# A minibinder against a helix-turn-helix protein from Serinibacter salmoneus

A tyrosine stood out at this site on the Serinibacter salmoneus helix-turn-helix protein, lying among hydrophobic side chains on a helical face lined with acidic ones. All structures and binding outcomes described here were computed, not measured.

Target sequence: MVAMATEMESAVAQPGALRIVREARARYVRRALDDLDFYRFVQSSTRSGQITQAEVARELRITQGGLSKGVNKTPAVVEGFSGASPYEIAQRYAAGDIDRTQLVEELTRWKYPPRPLTDGPYDDLLFLPEGSFEDVGQAFDEGLIDMETYDEIAEKHVVVTLGEDTASLSRNARSA

Starting binder: SYFPFLLFHLENREAREELFKEKGLSPEEQQEFMRFMRKFFKRNPDAGNLSIEELYERFLKEQQ

Co-folded model of the target and the binder:
Amino acid sequence: MVAMATEMESAVAQPGALRIVREARARYVRRALDDLDFYRFVQSSTRSGQITQAEVARELRITQGGLSKGVNKTPAVVEGFSGASPYEIAQRYAAGDIDRTQLVEELTRWKYPPRPLTDGPYDDLLFLPEGSFEDVGQAFDEGLIDMETYDEIAEKHVVVTLGEDTASLSRNARSA
Amino acid sequence: SYFPFLLFHLENREAREELFKEKGLSPEEQQEFMRFMRKFFKRNPDAGNLSIEELYERFLKEQQ
Repeated sequence: MVAMATEMESAVAQPGALRIVREARARYVRRALDDLDFYRFVQSSTRSGQITQAEVARELRITQGGLSKGVNKTPAVVEGFSGASPYEIAQRYAAGDIDRTQLVEELTRWKYPPRPLTDGPYDDLLFLPEGSFEDVGQAFDEGLIDMETYDEIAEKHVVVTLGEDTASLSRNARSA
Repeated sequence: SYFPFLLFHLENREAREELFKEKGLSPEEQQEFMRFMRKFFKRNPDAGNLSIEELYERFLKEQQ
């Protein structure tokens, strides 16, 4: 008992802590998705004119300014996808809204912005457009997807990107 | 840019898996090392000239 207690006390793995973090992550992701779902519902429901955002805010006892700000900054779900960005699609997977097969299919089919062909100081800037492949890297960093899943999506992305570069180089060489 | 990292990462999958097994990295340590590499390649686009083992040695030094 003493030796086991000492090893448990000094163990690198804290099984209860890891379980709590996994549960907290799942709940945190669900909260973020519920906010998106709420603002999208408000936007679609008020589009008809039967009720205004101000009237919704009054009935819910929240500020109109806060409600309007949330609605305005909430992107629409992209037709044919489970979210507005690769990052949201990864959140949907992590929360259990879609399975791994659907996640990989959607992130493989997603139309990522093409990378610039010219090397310049602006190519290294941190200001990437929303919906870039960096969303998938962020999802991995945050534990929304595992490395095997990241690798599978990344392999497809590299193949498509190299194909686009080859086509662009062929057009430029013909023009030269 | 994230693309030089992607190329290196995919080309070195087997070496990376061997490193993880040899060093006994936990999933959390693997994730931290991958985060390090992604960040390192953004600052050093020519980092692909390094081996995965050399990158790991740099990772260990940064953890001090």

That tyrosine was the target's Tyr150, and the binder met it with Phe5, Leu6, His9 and Met34. The binder had 64 residues, so every higher number belongs to the target; lower-numbered target residues are flagged as such. Each mutant was built on the best design so far, the template, and compared with it.

## The N-terminal loop and the acidic rim

The first mutant, F3Y, changed a binder loop residue that packed against the target's Arg115, Val158, Thr161 and Leu162. Predicted binding dropped. The pose shifted, and Tyr3 only grazed Arg115, Leu128, Ser132 and Phe133. The added hydroxyl may have suited the largely nonpolar original patch poorly.

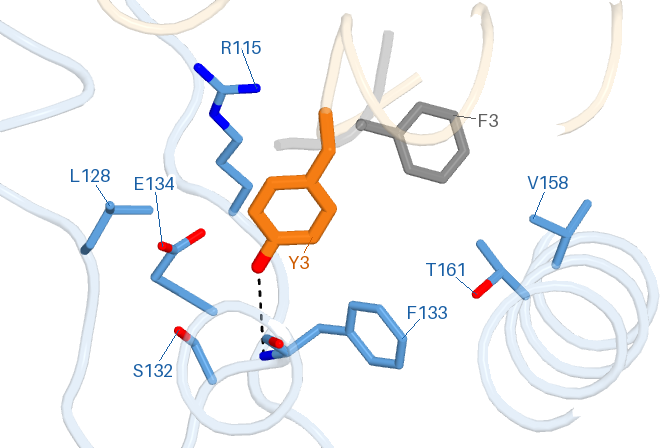
F3Y near target Arg115, Phe133, Val158 and Thr161, with the old side chain gray, the new one orange and target residues blue. Throughout, dashed lines are the polar contacts of just the one model drawn; the discussion ignores those that don't recur across predictions.

Next came Y2T, F3L, L6V and R38K together. Besides Phe3, these replaced Tyr2, which touched Phe133 and hydrogen-bonded to His157; Leu6, which lay against Phe133, Tyr150 and Val158; and Arg38, which paired with Glu134 and Asp141. The mutant underperformed the template in the model. Thr2 moved to Glu134, Leu3 kept only Leu162, Val6 made faint contacts and Lys38 paired with Asp141 alone. No single mutation could be blamed.

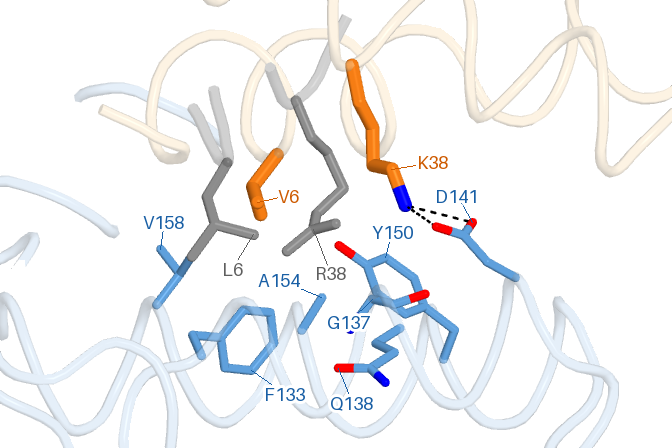
L6V and R38K with target Phe133, Asp141, Tyr150 and Val158.

R16L replaced a helix 1 arginine that formed a salt bridge with Asp151. This mutant was predicted to lose affinity. Leu16 found no lasting partner, and the shifted binder also lost packing against Ala154 and Tyr150. The charge pair had probably helped seat the helix.

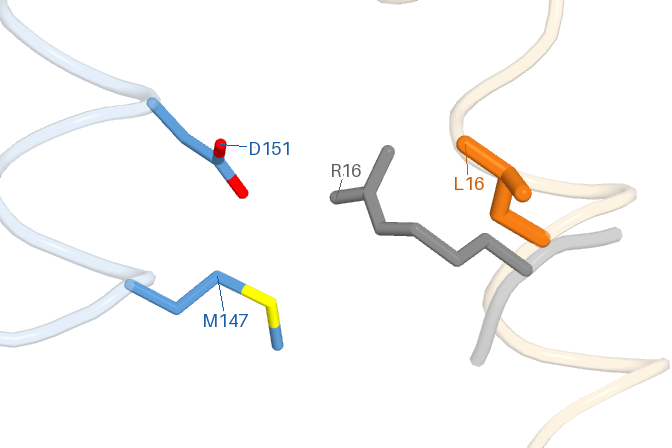
R16L beside target Met147 and Asp151.

Y2F removed just the hydroxyl from the tyrosine that contacted Phe133 and His157. Binding fell, according to the model. The pose moved and Phe2 held no stable contact, suggesting that the hydrogen bond to His157 mattered more than the ring.

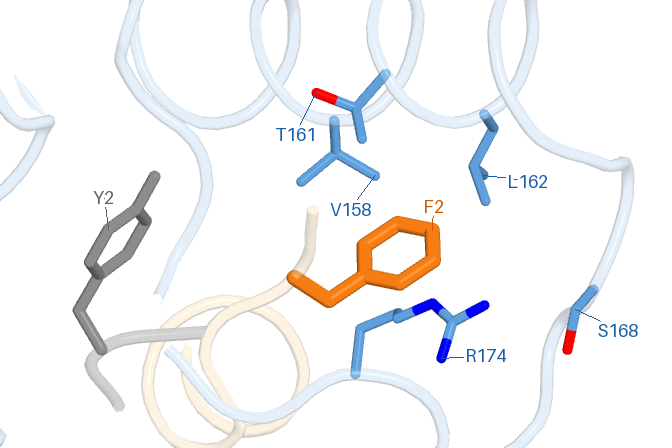
Y2F near target Val158, Thr161 and Leu162, with the old binder laid onto the new pose.

F3W, R16F, M34E and R38Y together altered the loop phenylalanine, two salt-bridging arginines and Met34, which rested on Phe140, Met147 and Tyr150. The mutant's predicted binding fell far short of the template's. No reliable pose emerged, so its contacts could not be read. Placing a carboxylate in a hydrophobic patch while removing two positive charges was plausibly costly.

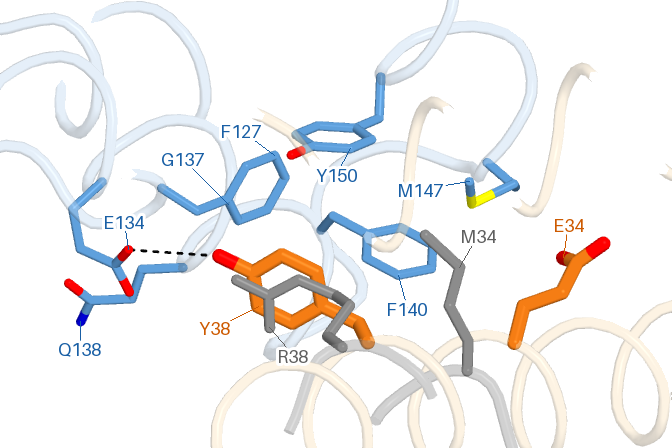
R38Y and M34E with target Glu134, Phe140, Met147 and Tyr150.

F3L was then tried alone, at the ring that packed from Arg115 across to Leu162. Its expected affinity was lower. In a shifted pose, Leu3 merely brushed Arg115 and Thr161, so hydrophobicity apparently could not substitute for the shape of phenylalanine.

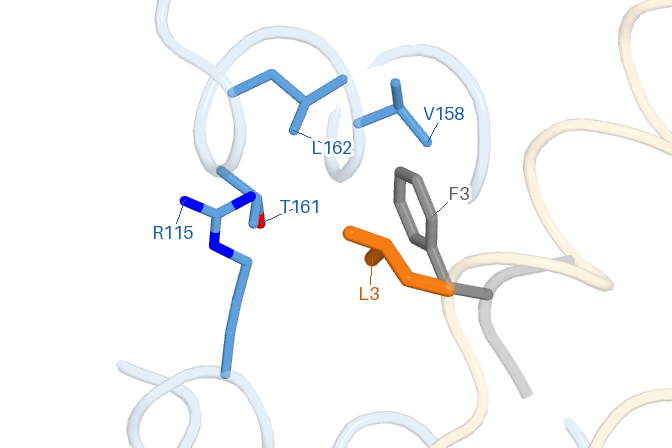
F3L with target Arg115, Val158, Thr161 and Leu162.

## Helix 1 and the start of helix 2

L6V, also on its own, shortened the side chain lying against Phe133, Tyr150 and Val158. Predicted binding rose, and this mutant became the template. Val6 packed on Phe133 only, so the contacts did not explain the gain; a smaller residue may have fitted more easily. Its earlier appearance among three other mutations had concealed the benefit.

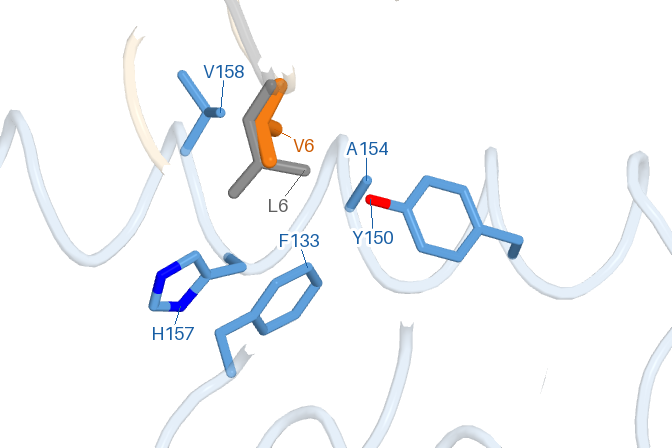
L6V with target Phe133, Tyr150, Ala154 and Val158.

E28R reversed a charge in helix 2, where Glu28 had lightly touched the target's Met8, Leu18 and Arg22. The mutant greatly underperformed the template in the prediction. Arg28 sat near the target's Arg25, the binder's Glu17 approached Asp151, and Tyr2 lost its bond to His157. Repulsion at this basic edge probably displaced the binder.

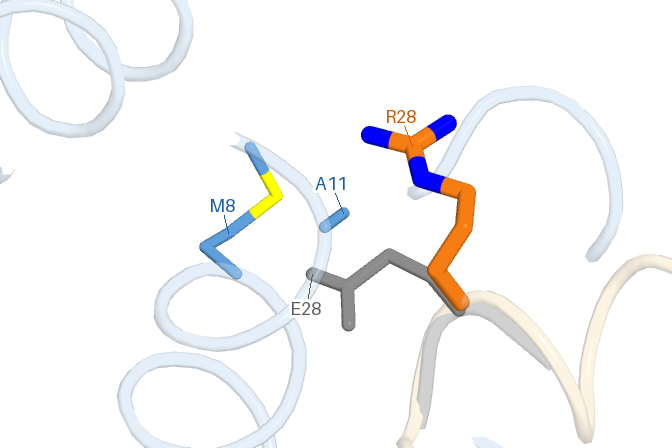
E28R near target Met8 and Ala11, with the old binder laid onto the new pose.

F5H changed the helix 1 ring that packed against Tyr150. It was predicted to lose much affinity. His5 only skimmed Glu134 and Tyr150, Tyr2 lost its contacts, and Glu17 again neared Asp151. The smaller, more polar imidazole was likely a poor partner for the tyrosine.

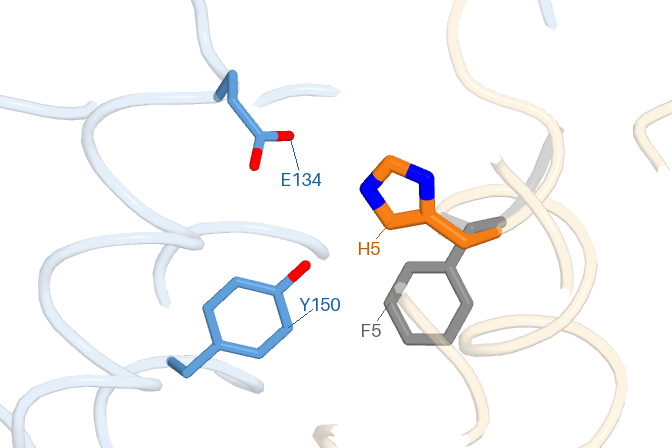
F5H near target Glu134 and Tyr150, with the old binder laid onto the new pose.

## Polar contacts along both helices

Y2E, Q31H, R38H and L55H came as a set. Tyr2 had contacted Phe133, Glu134 and His157, Gln31 had bonded to the Phe140 backbone, Arg38 had paired with Glu134 and Asp141, and Leu55 had no steady contact. Modelled binding rose, and all four were carried into the new template.

Glu2 and His31 preserved the hydrogen bonds to His157 and Phe140, and His31 added packing on Asp141. His38 hydrogen-bonded to both of the arginine's former partners, while His55 stayed off the interface. Phe3 moved from Val158 and Thr161 onto Leu128, Ser132 and Phe133. Keeping the polar partners while reseating the loop may have helped, but no mutation could be credited separately.

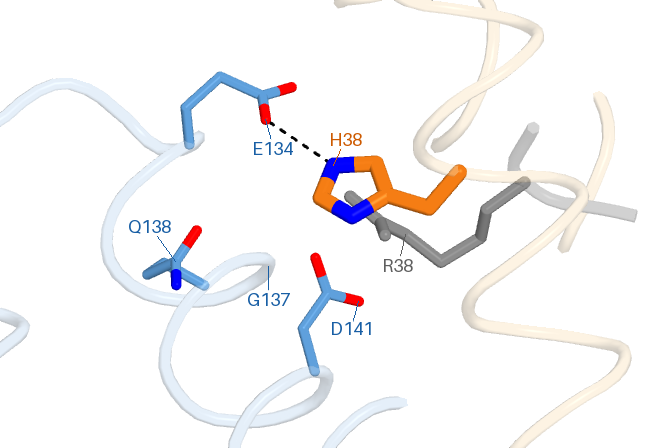
R38H with target Glu134, Gly137, Gln138 and Asp141.

The next mutant combined P4E, L10F, R13Q and L60Q. Pro4 had grazed Arg115, Leu10 had packed on Ala154, Glu155 and Val158, Arg13 had bridged Asp151 and Glu155, and Leu60 had no target partner. In the model it performed far below the template. Phe10 kept only Glu155, which Gln13 scarcely reached, and Glu2 left His157 for the like-charged Glu134. Lost salt bridges and extra bulk could both have contributed.

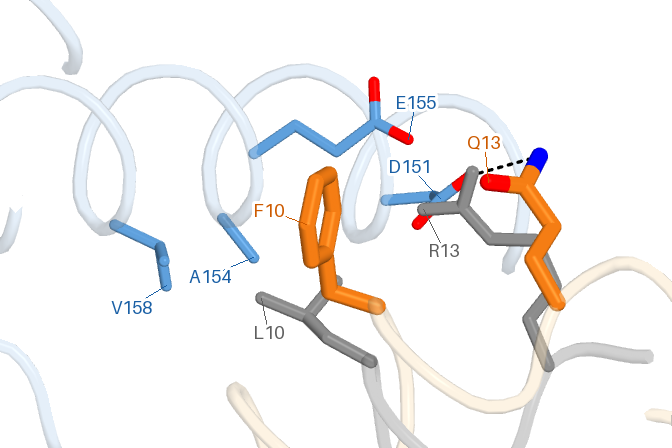
L10F and R13Q with target Asp151, Ala154, Glu155 and Val158.

F3M, H9N, H38Q and L60E replaced the noncontacting Leu60 and three interface rings: Phe3 in its new seat, His9 against Tyr150 and Asp151, and His38 against Glu134 and Asp141. A large loss of affinity was predicted. The model gave no trustworthy pose; perhaps too much packing had been removed at once.

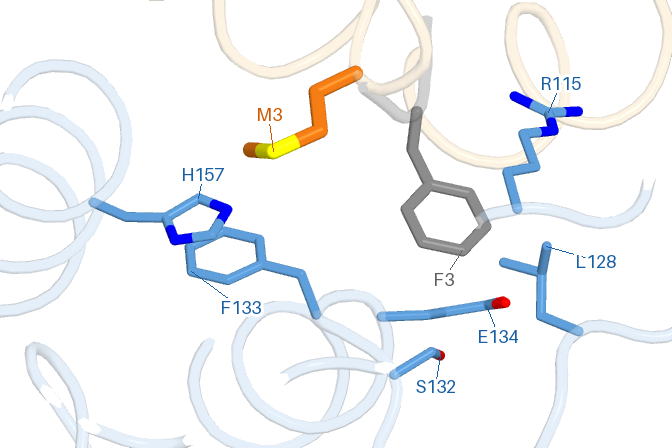
F3M with target Arg115, Leu128, Ser132 and Phe133.

## Helix 3 and the edges of the site

F59W enlarged a helix 3 residue with no steady target contact. Predicted binding held about level, and the template was retained. Trp59 also stayed clear of the target, which probably explained the tolerance, although His9 lost packing on Asp151 and Glu17 drew near that aspartate.

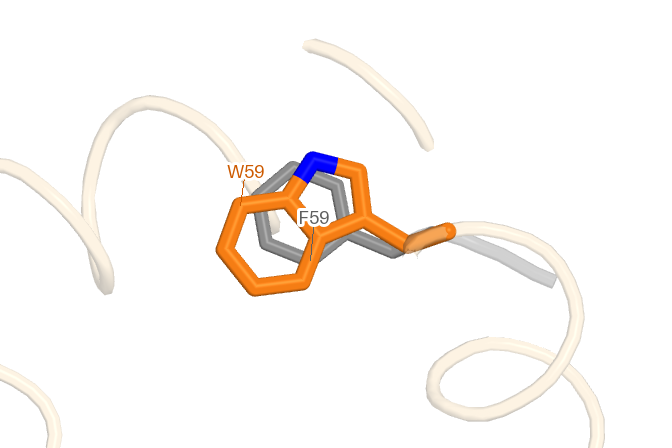
F59W, with no target residue close enough to be drawn.

R13K exchanged the arginine that paired with Asp151 and Glu155. The mutant performed much like the template in the model and was not adopted. Lys13 kept only the Glu155 bridge. That apparently sufficed, perhaps because Arg16 and His9 still served Asp151.

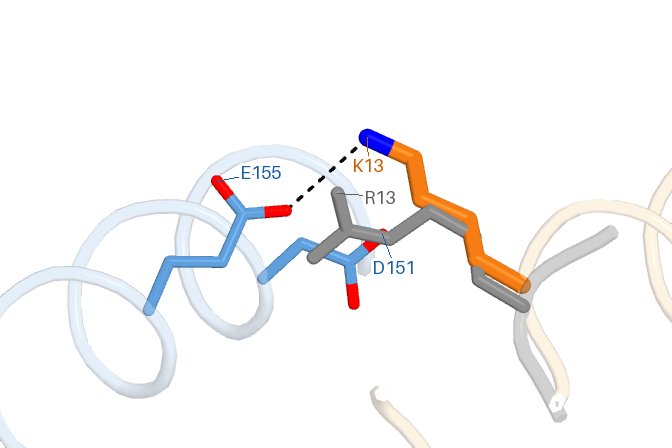
R13K beside target Asp151 and Glu155.

E2D, R13E, P45G and L60I altered Glu2, bonded to His157, the bridging Arg13, and two residues without target contacts. This mutant was expected to lose affinity. Asp2 made a backbone hydrogen bond to Glu134 but brought like charges together, Glu13 found no partner, and Phe3 left Leu128, Ser132 and Phe133. New Val6 packing and a bridge from Glu28 to the target's Arg22 evidently did not compensate.

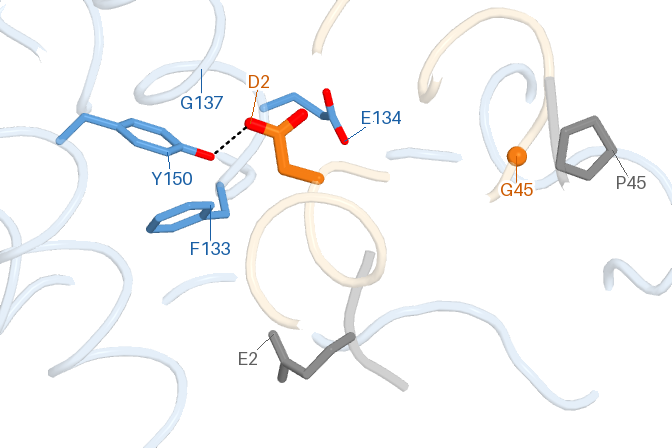
E2D and P45G with target Phe133, Glu134 and Tyr150, the old binder laid onto the new pose.

R16P, E28D, L60F and Q63E were tried together. Arg16 had paired with Asp151, Glu28 had rested on the target's Leu18, and the other two had no lasting contacts. Computed binding dropped steeply. Asp28 kept its contact and Glu63 brushed the target's Glu9, but Pro16 engaged nothing and Glu2 left His157. Proline removed the salt bridge and may also have distorted helix 1.

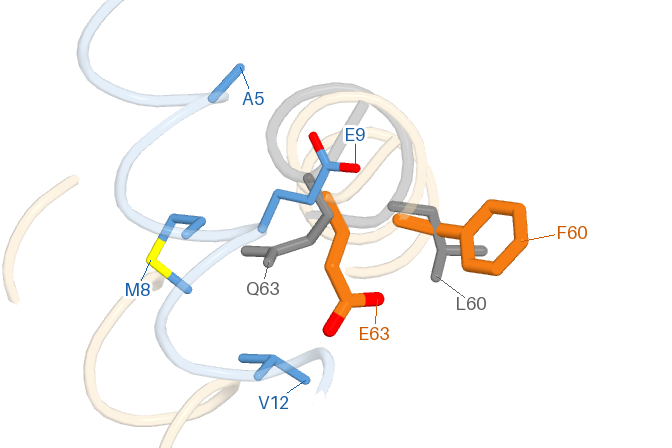
Q63E and L60F with target Met8, Glu9 and Val12, the old binder laid onto the new pose.

## The loop and its neighbours

E2N, F3Q, L10F and E62S changed Glu2 at His157, Phe3 around Phe133, Leu10 at Ala154, Glu155 and Val158, and the noncontacting Glu62. The prediction placed this mutant far behind the template. Asn2 hardly touched Arg115, Gln3 took over the His157 bond while keeping only Arg115 of its old neighbours, and Phe10 lost Ala154. That hydrogen bond seemingly could not offset the lost packing.

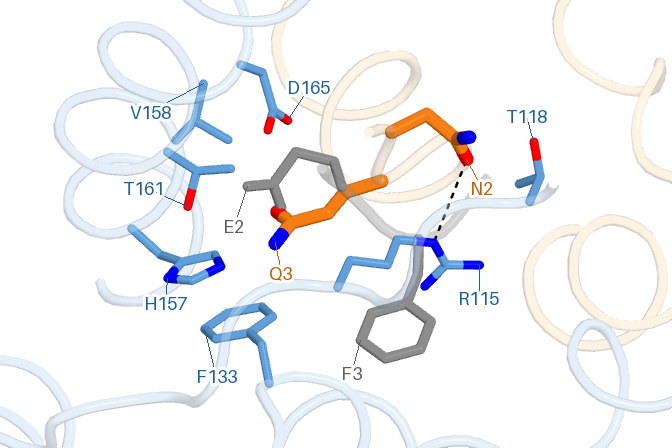
F3Q and E2N with target Arg115, Phe133, His157 and Val158.

E2R, S26L, E29D and E62Q replaced the His157 partner, Glu29, which grazed the target's Met8 and Glu9, and two residues without contacts. The mutant was predicted to lose affinity sharply. None of the new side chains held a contact, Phe3 lost Ser132, and Glu17 neared Asp151. Losing the His157 bond was a plausible cause, though it was not isolated.

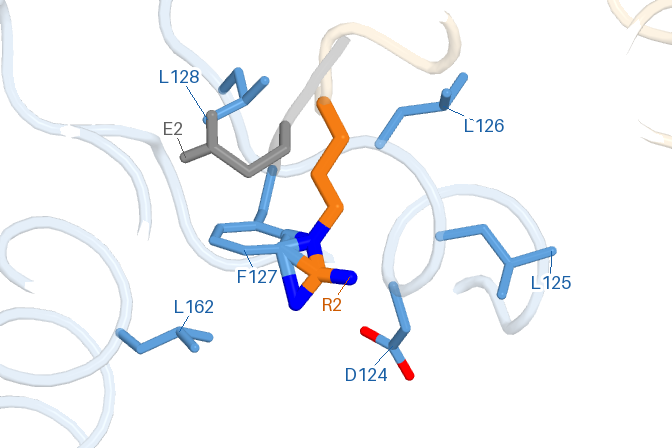
E2R near target Asp124, Phe127 and Leu128, with the old binder laid onto the new pose.

## What the target wanted

The best design carried Y2E, L6V, Q31H, R38H and L55H. It was predicted to bind far better than the start, with a confidently modelled interface.

Final binder: SEFPFVLFHLENREAREELFKEKGLSPEEQHEFMRFMHKFFKRNPDAGNLSIEEHYERFLKEQQ

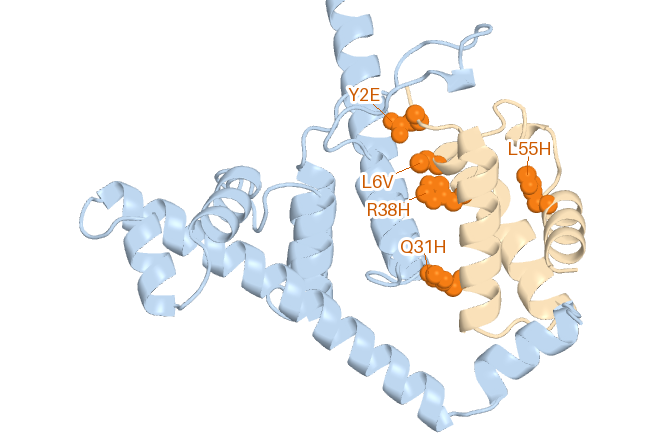
The final complex, with the target pale blue, the binder pale orange and side chains that differ from the start as orange spheres.

The predictions favored a hydrophobic centre: binder Phe5 against Tyr150, valine over leucine at position 6 against Phe133, and Phe3 in the loop, where tyrosine and leucine each did worse. Leu10, Phe20 and Met34 extended that packing across Val158, Met147 and Phe140, though none was tested alone.

Around the centre, they favored a side chain at position 2 that could hydrogen-bond to His157, Arg16 for Asp151, and arginine or lysine at 13 for Glu155. His9 bonded to Asp151, His31 to the Phe140 backbone and His38 to Glu134 and Asp141, the last two supported only as part of a group.

The clearest things to avoid, by prediction, were arginine at 28 near the target's basic edge, histidine at 5, and loss of the charge at 16 or the polar partner for His157. Poses that brought binder acids near Glu134 or Asp151 usually fared worse as well.